# Reshaping a minibinder's interface with a YbjN domain protein

Target, a YbjN domain-containing protein from Pseudomonadota: MVCAAPASAQNVSATRPDSIAAVLKARGLPSELKQGDGNPYIRSAYDDMPFLIALMNCDDAKANCATVQFYFGFNDRKGFSLDKLNEWNAKKRFVRAYRDDDNDPVLVMDVDTDKGGIPQAVFNENLSVWLDQMQQYRRFVTE

Starting minibinder, 64 residues: RKEIKVLFVLVKFSSGKPAFVLISYYVESGKLYPELEVYTSKLSDEEVAEAKRQGLAVLRRRLQ

Backbone model:
Amino acid sequence: MVCAAPASAQNVSATRPDSIAAVLKARGLPSELKQGDGNPYIRSAYDDMPFLIALMNCDDAKANCATVQFYFGFNDRKGFSLDKLNEWNAKKRFVRAYRDDDNDPVLVMDVDTDKGGIPQAVFNENLSVWLDQMQQYRRFVTE
Amino acid sequence: RKEIKVLFVLVKFSSGKPAFVLISYYVESGKLYPELEVYTSKLSDEEVAEAKRQGLAVLRRRLQ
């Protein structure tokens, strides 16, 4: 007989947005799932800074997504050079910084949750890395 | 069909106080449909309204 509590029920996966929302809630962070006609994403915030958790690699119905991308950005920072972005990327791990199509500086971090997801403790550690890097990036871009 | 887009706007008041405005929006039949949320615990209602006005101005300029 198969016991009811499979390991995947404790895992965090882009396939189950509520599993991500649960980690955010446990950290006291807001979680609001948004979905228009495109891929779903979760709106959250930390230290008065909004960020997104984009659910990616989804099927045609915009469900069953495989990966997560944390995303944070700024508008119109014309003075923030590619040299500064290279400096960031040379010194920081796990995240990448770039200028988007509107030349806005952004920070992203991808987490692969395919194949049944990852342990909640692992996702929570990635979330901790993201929150710390987001704070550092704000200072790096604005100070 | 219509994909929600997101714009992060950092606004700054005359006091020097910053605030993030997150704008979720789409355009349909030439009309802009934005939702704005202001992220700070320390703004008055008037400051929140001003942050939304500044955020929307940035969005409109970006779309021109």

Every structure and every effect on binding described here was computed, not measured.

The site lay mainly on the target's strands and adjoining loops. On the binder's first strand, F8 sat against target P50, F51, L52, Y71, F72 and G73, and its backbone hydrogen-bonded to that of target N75. Binder F20 and L22 on the second strand and Y39 on the third also gathered around target P50. Charged pairs flanked this largely nonpolar patch: binder E37 with target R43, and the binder helix's R62 with target D102 and D104.

Each candidate was made from the incumbent, the best design so far, and compared with it. Changes always refer to binder residues.

## The central patch and the N-terminus

The first candidate was F8→Y/L22→Y/R62→M. F8 had occupied the central patch, L22 had rested on target R43 and P50, and R62 had formed salt bridges with target D102 and D104. The modelled interface deteriorated sharply, and the binder could not be placed reliably. The tyrosines may have crowded the patch, and methionine lacks arginine's charge, but these effects could not be separated.

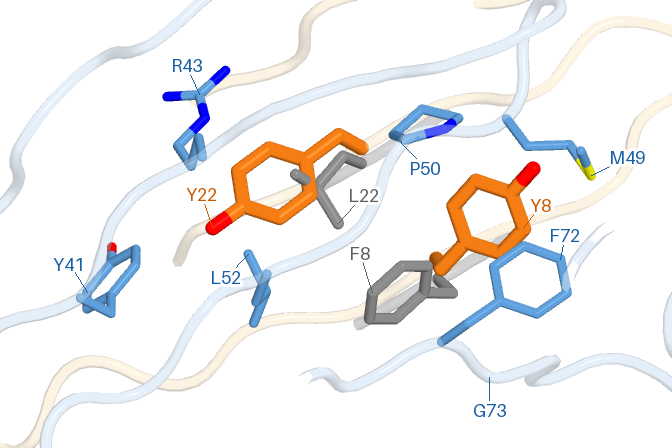
F8→Y and L22→Y near target R43, P50, L52 and F72, with old side chains gray, new ones orange and target residues blue. The close-ups each come from a single predicted structure, whose polar contacts are dashed; the text goes by what most predictions agree on, which may be fewer bonds.

In F20→P/Y39→L, the outgoing F20 had touched target M49, P50, F72, F74 and R138, while Y39 had covered target A45, D48 and P50. This candidate underperformed badly in silico, with no dependable binding mode. Both rings were lost, and proline, which has no backbone NH, may also have disrupted the strand.

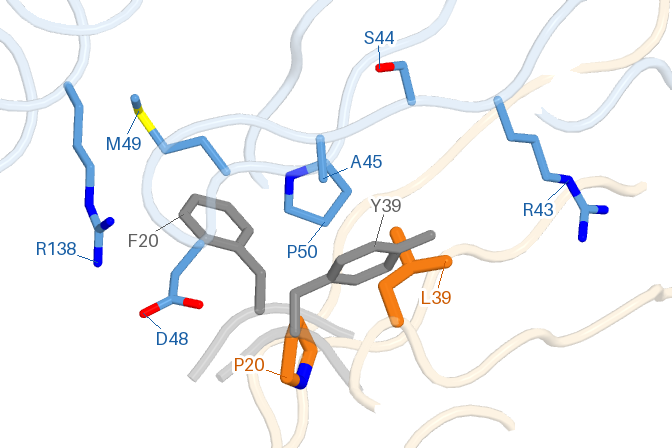
F20→P and Y39→L beside target A45, D48, M49, P50 and R138.

R1→G removed an N-terminal side chain from a residue that only grazed target D37. It outperformed the starting design in silico and became the incumbent. Glycine's contact with target D37 was just as faint, so the contacts did not explain the gain.

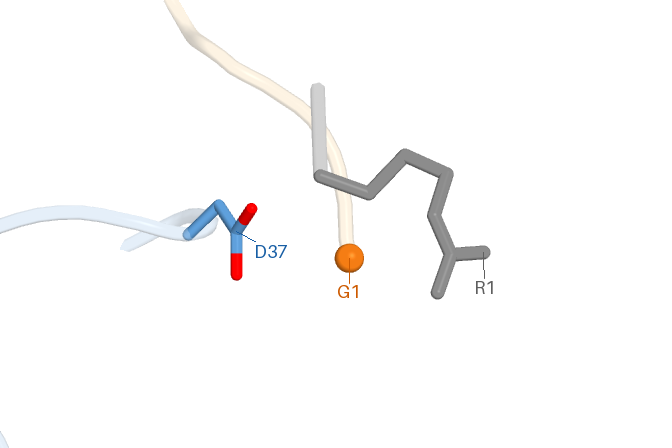
R1→G near target D37, with the old binder laid onto the new pose.

Next came L7→P/F20→V/Y39→T. L7, on the first strand, had leaned on target N75, and both aromatic rings had met target P50. A large deterioration of the modelled interface followed, leaving the binder's position uncertain. Valine and threonine suit strands but probably could not cover the same surface as the rings, while proline may have distorted the backbone beside binder F8.

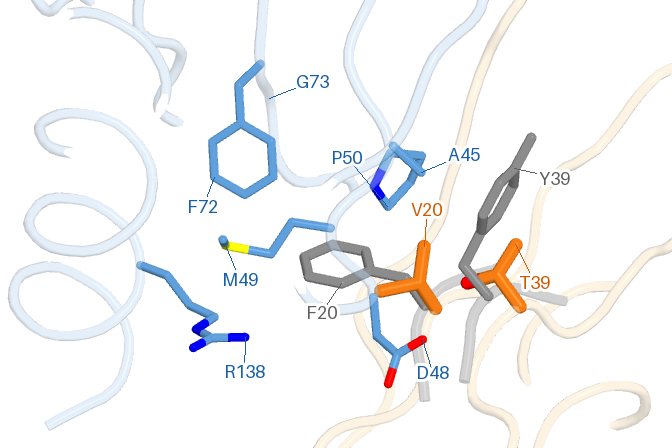
F20→V and Y39→T with target A45, D48, P50, F72 and R138.

F8→M/L22→D/R62→K altered the central ring, the leucine against target R43 and P50, and the arginine that now reached target N75 as well as D102 and D104. It underperformed by a wide margin in silico and yielded no trustworthy complex. Methionine kept a nonpolar character and lysine a positive charge, so side-chain shape may have mattered, or aspartate may have been costly to bury.

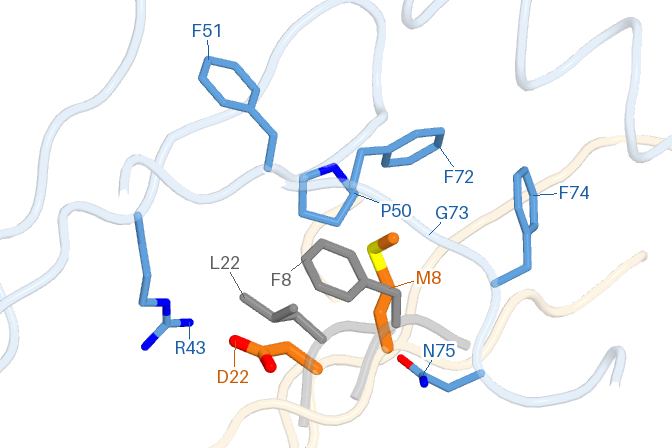
F8→M and L22→D near target R43, P50, F72 and N75, with the variant laid onto the earlier design's pose.

K2→H/Y39→F/V58→R spanned the site. The backbone of K2 had hydrogen-bonded to target D37, Y39 had lain on target A45, D48 and P50, and V58 in the helix had touched target D76. The modelled interface deteriorated greatly, with no clear placement. Loss of the tyrosine hydroxyl or the bulk of arginine could have contributed, though neither was tested alone.

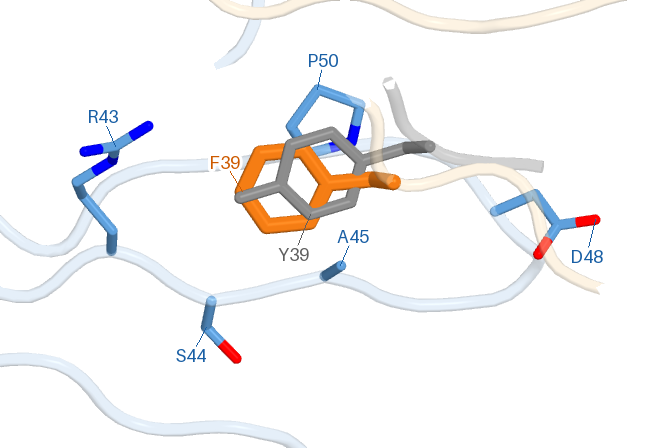
Y39→F beside target R43, A45, D48 and P50.

G1→R/K2→H/L7→S changed the residues next to target D37 and the leucine on target N75. In silico it underperformed severely, and its docking was unresolved. The starting design had been placed with arginine at position 1, which suggested that histidine, serine or the combination added to the damage.

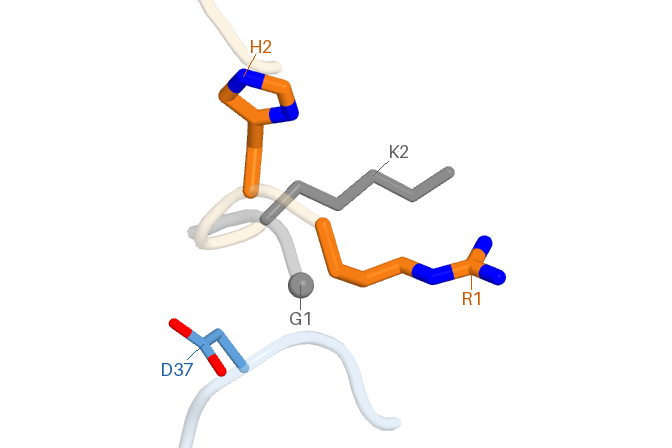
G1→R and K2→H near target D37, with the variant laid onto the earlier design's pose.

F8→Y/S24→N added a hydroxyl to the central ring and replaced a second-strand serine that lay just within reach of target Y41 and R43. The modelled interface deteriorated steeply, leaving no reliable contacts to inspect. Both candidates with tyrosine at position 8 had now fared poorly, hinting that the patch disfavored a hydroxyl, although each carried other changes.

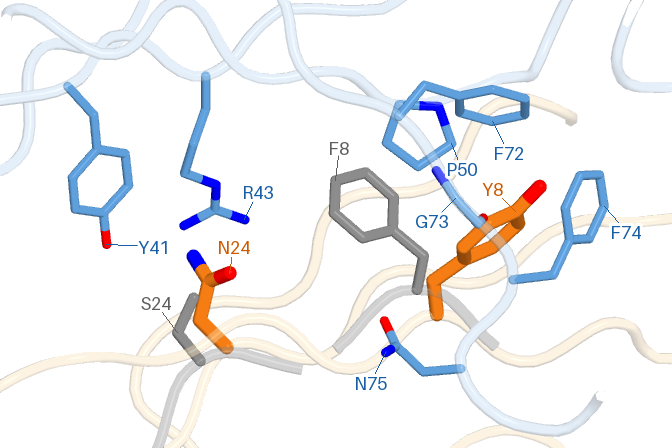
F8→Y and S24→N near target Y41, R43, P50 and F72, with the variant laid onto the earlier design's pose.

## The polar flanks

In S24→W/R61→K, the serine had brushed target Y41 and R43, and the helix's R61 had formed a salt bridge with target D76. The pair greatly underperformed the incumbent in silico, without a settled pose. Tryptophan may have been too bulky, or lysine a poor geometric substitute for arginine.

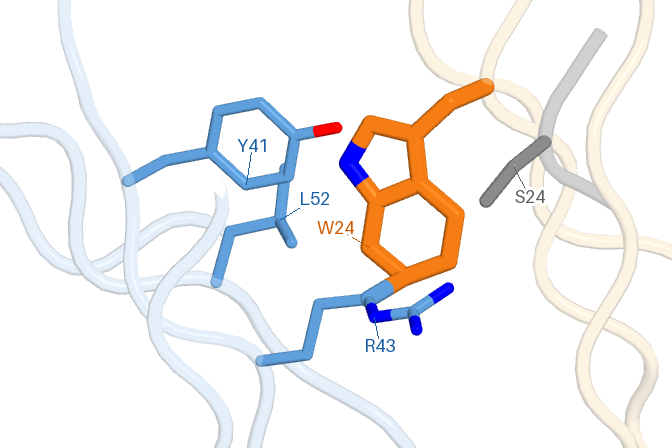
S24→W beside target Y41, R43 and L52.

R61→H changed only the partner of target D76. That was enough for the modelled interface to deteriorate drastically and the placement to become uncertain. Histidine is shorter and mostly uncharged at neutral pH, so the likely cause was loss of the salt bridge.

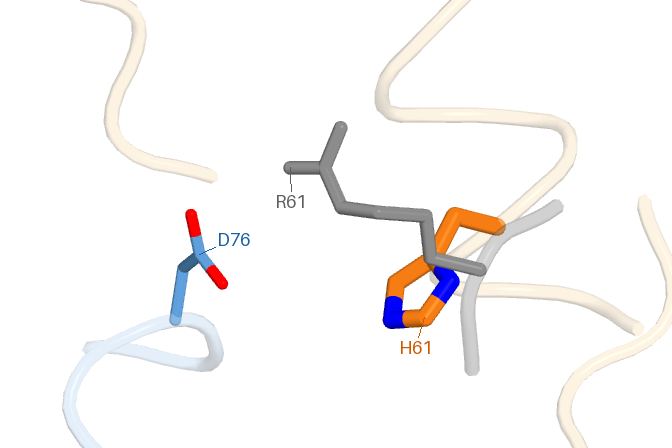
R61→H near target D76, with the variant laid onto the earlier design's pose.

L7→E/E37→L/V58→L replaced the leucine on target N75, the valine on target D76, and a third-strand glutamate that paired with target R43 while lying near the like-charged target E32. The candidate underperformed heavily in silico and gave no credible arrangement. Any relief of repulsion may have been outweighed by the lost salt bridge or by the other changes.

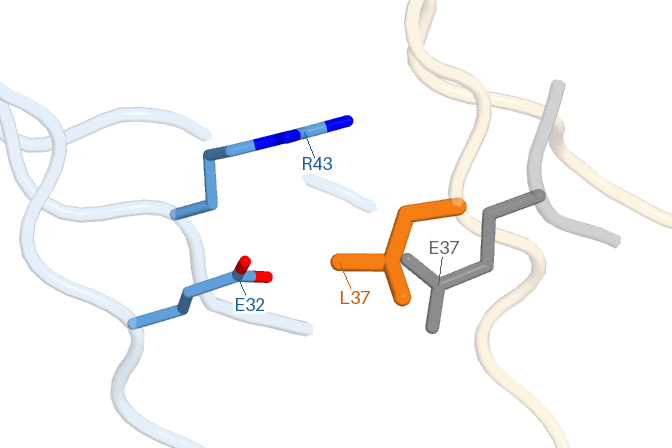
E37→L with target E32 and R43.

L7→Q/T40→G changed that same leucine on target N75, along with a loop threonine at the fringe of target D48. The modelled interface improved, and both changes passed into the new incumbent. Q7 hydrogen-bonded to target D104, while G40 remained marginal. Binder F8 and R62 lost their hydrogen bonds to target N75, but binder V9 now touched it and the backbone of binder L10 bonded to it. Binder G1 also gained a backbone bond to target D37. Glutamine's amide plausibly suited the nearby aspartate, though a more flexible loop could equally have helped.

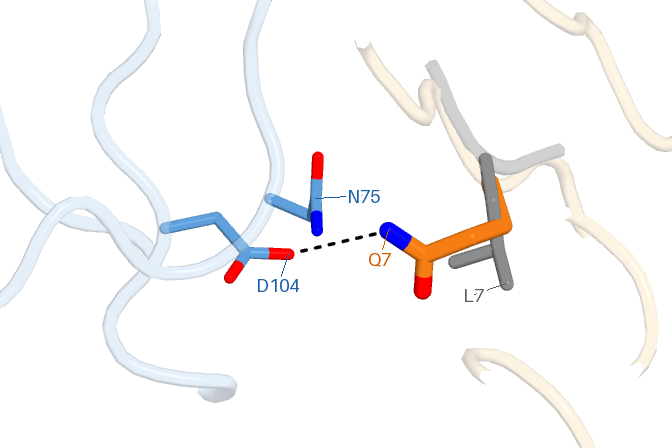
L7→Q beside target N75 and D104.

## The edge at target K34, Y41 and R43

S24→E put a longer, acidic side chain where serine had scarcely reached target Y41 and R43. It performed about level with the incumbent in silico and was not kept. E24 formed salt bridges with target K34 and R43 and a hydrogen bond to target Y41, and binder F8 regained its backbone bond to target N75. Among other shifts, however, binder V6 left target Y41 and binder Q7 lost its bond to target D104, so gains and losses may have cancelled.

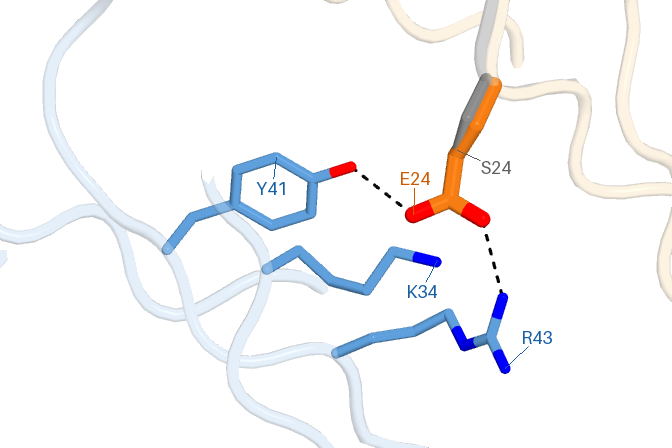
S24→E with target K34, Y41 and R43.

S24→E/E37→A/L59→V combined that change with removal of the glutamate paired to target R43 and shortening of a helix leucine that had no lasting target contact. The modelled interface deteriorated markedly, and no pose could be trusted. Since S24→E alone had been neutral, the large loss probably involved the missing E37 charge, valine's poor fit to a helix, or both.

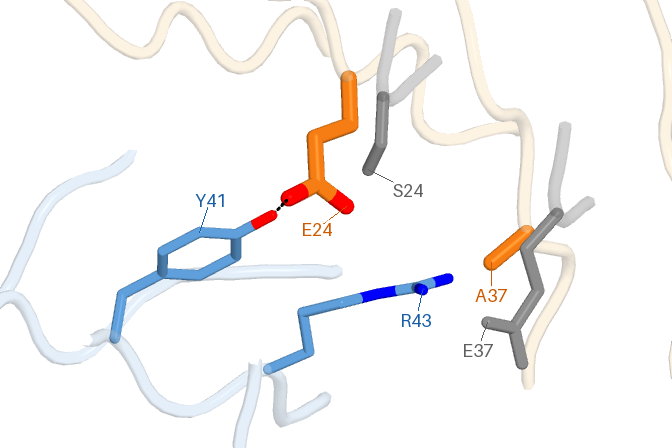
S24→E and E37→A near target Y41 and R43.

Q7→L/F13→L/S24→E replaced the glutamine bonded to target D104, a first-strand phenylalanine with no consistent target contact, and the serine near target Y41 and R43. This candidate outperformed the incumbent in silico and took its place. E24 again bridged to target K34 and R43, and it both hydrogen-bonded to and lay against target Y41. L7 returned to target N75, to which binder F8 recovered its backbone bonds, and binder I4 met target G36. Binder G1, V6 and V9 lost contacts. Because S24→E had not helped alone, the gain presumably depended on one or both leucines, perhaps acting together with it.

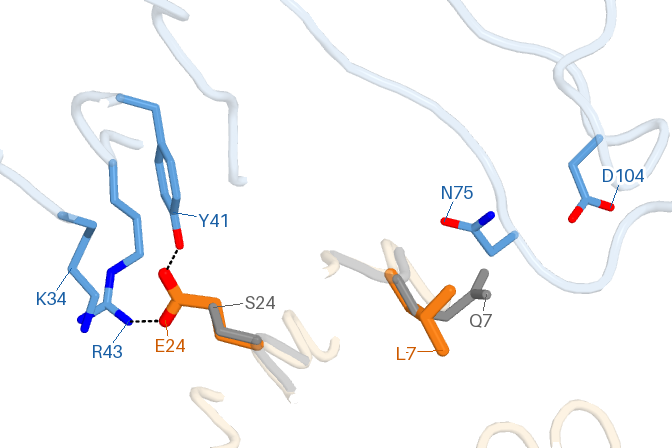
S24→E and Q7→L with target K34, Y41, R43, N75 and D104.

## The first strand and its neighbor

F8→D exchanged the ring lying against target P50, F51, L52, Y71, F72 and G73 for a short acid. It underperformed dramatically in silico. D8 kept the backbone hydrogen bonds to target N75 but lost all of the ring's packing. Backbone bonding apparently could not compensate for an uncovered nonpolar patch with a charge beside it.

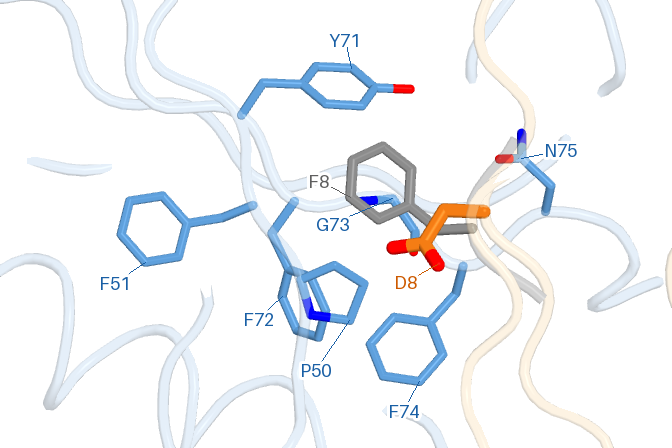
F8→D among target P50, F51, Y71, F72, G73 and N75.

In L10→R/E24→Y, the leucine had rested on target F74, and the glutamate had engaged target K34, Y41 and R43. The modelled interface deteriorated severely, and the binder had no well-defined position. Arginine brought charge to a nonpolar contact and tyrosine removed it from a basic edge, so either could have been responsible.

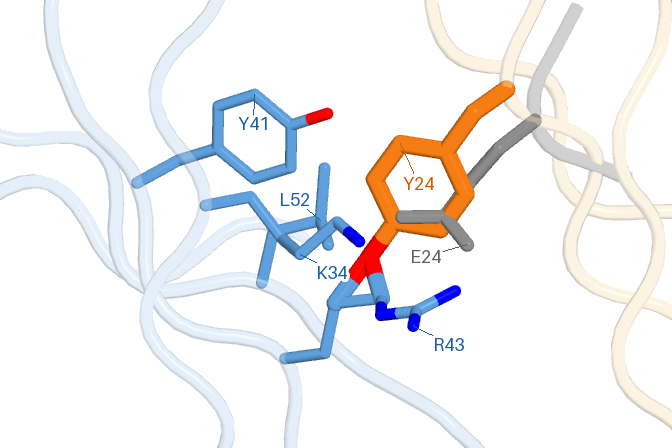
E24→Y beside target K34, Y41, R43 and L52.

## The interface as a whole

The best design was the incumbent produced by Q7→L/F13→L/S24→E. With position 7 back at leucine, it differed from the start by R1→G/F13→L/S24→E/T40→G. It far outperformed the start in silico, and its interface was predicted with confidence.

Its sequence: GKEIKVLFVLVKLSSGKPAFVLIEYYVESGKLYPELEVYGSKLSDEEVAEAKRQGLAVLRRRLQ

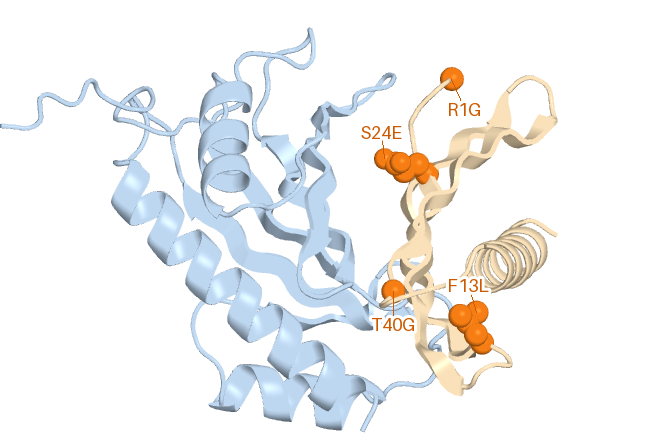
The final complex, with the target pale blue, the binder pale orange and side chains that differ from the start as orange spheres.

The predictions favored a nonpolar center: aromatic rings at binder positions 8, 20 and 39 and leucine at 22 around target P50, with leucine at 10 against target F74. The evidence was clearest for position 8, as the others were changed only in combination. Beside target N75, binder position 7 accommodated leucine or glutamine.

On the flanks, they favored long side chains of complementary charge: arginine at binder 61 for target D76, arginine at 62 for target D102 and D104, and, in suitable company, glutamate at 24 for target K34, Y41 and R43. They argued most directly against aspartate at binder position 8 and histidine at 61, and more tentatively against proline in the strands, smaller replacements for the rings, and new charges or hydroxyls in the nonpolar center.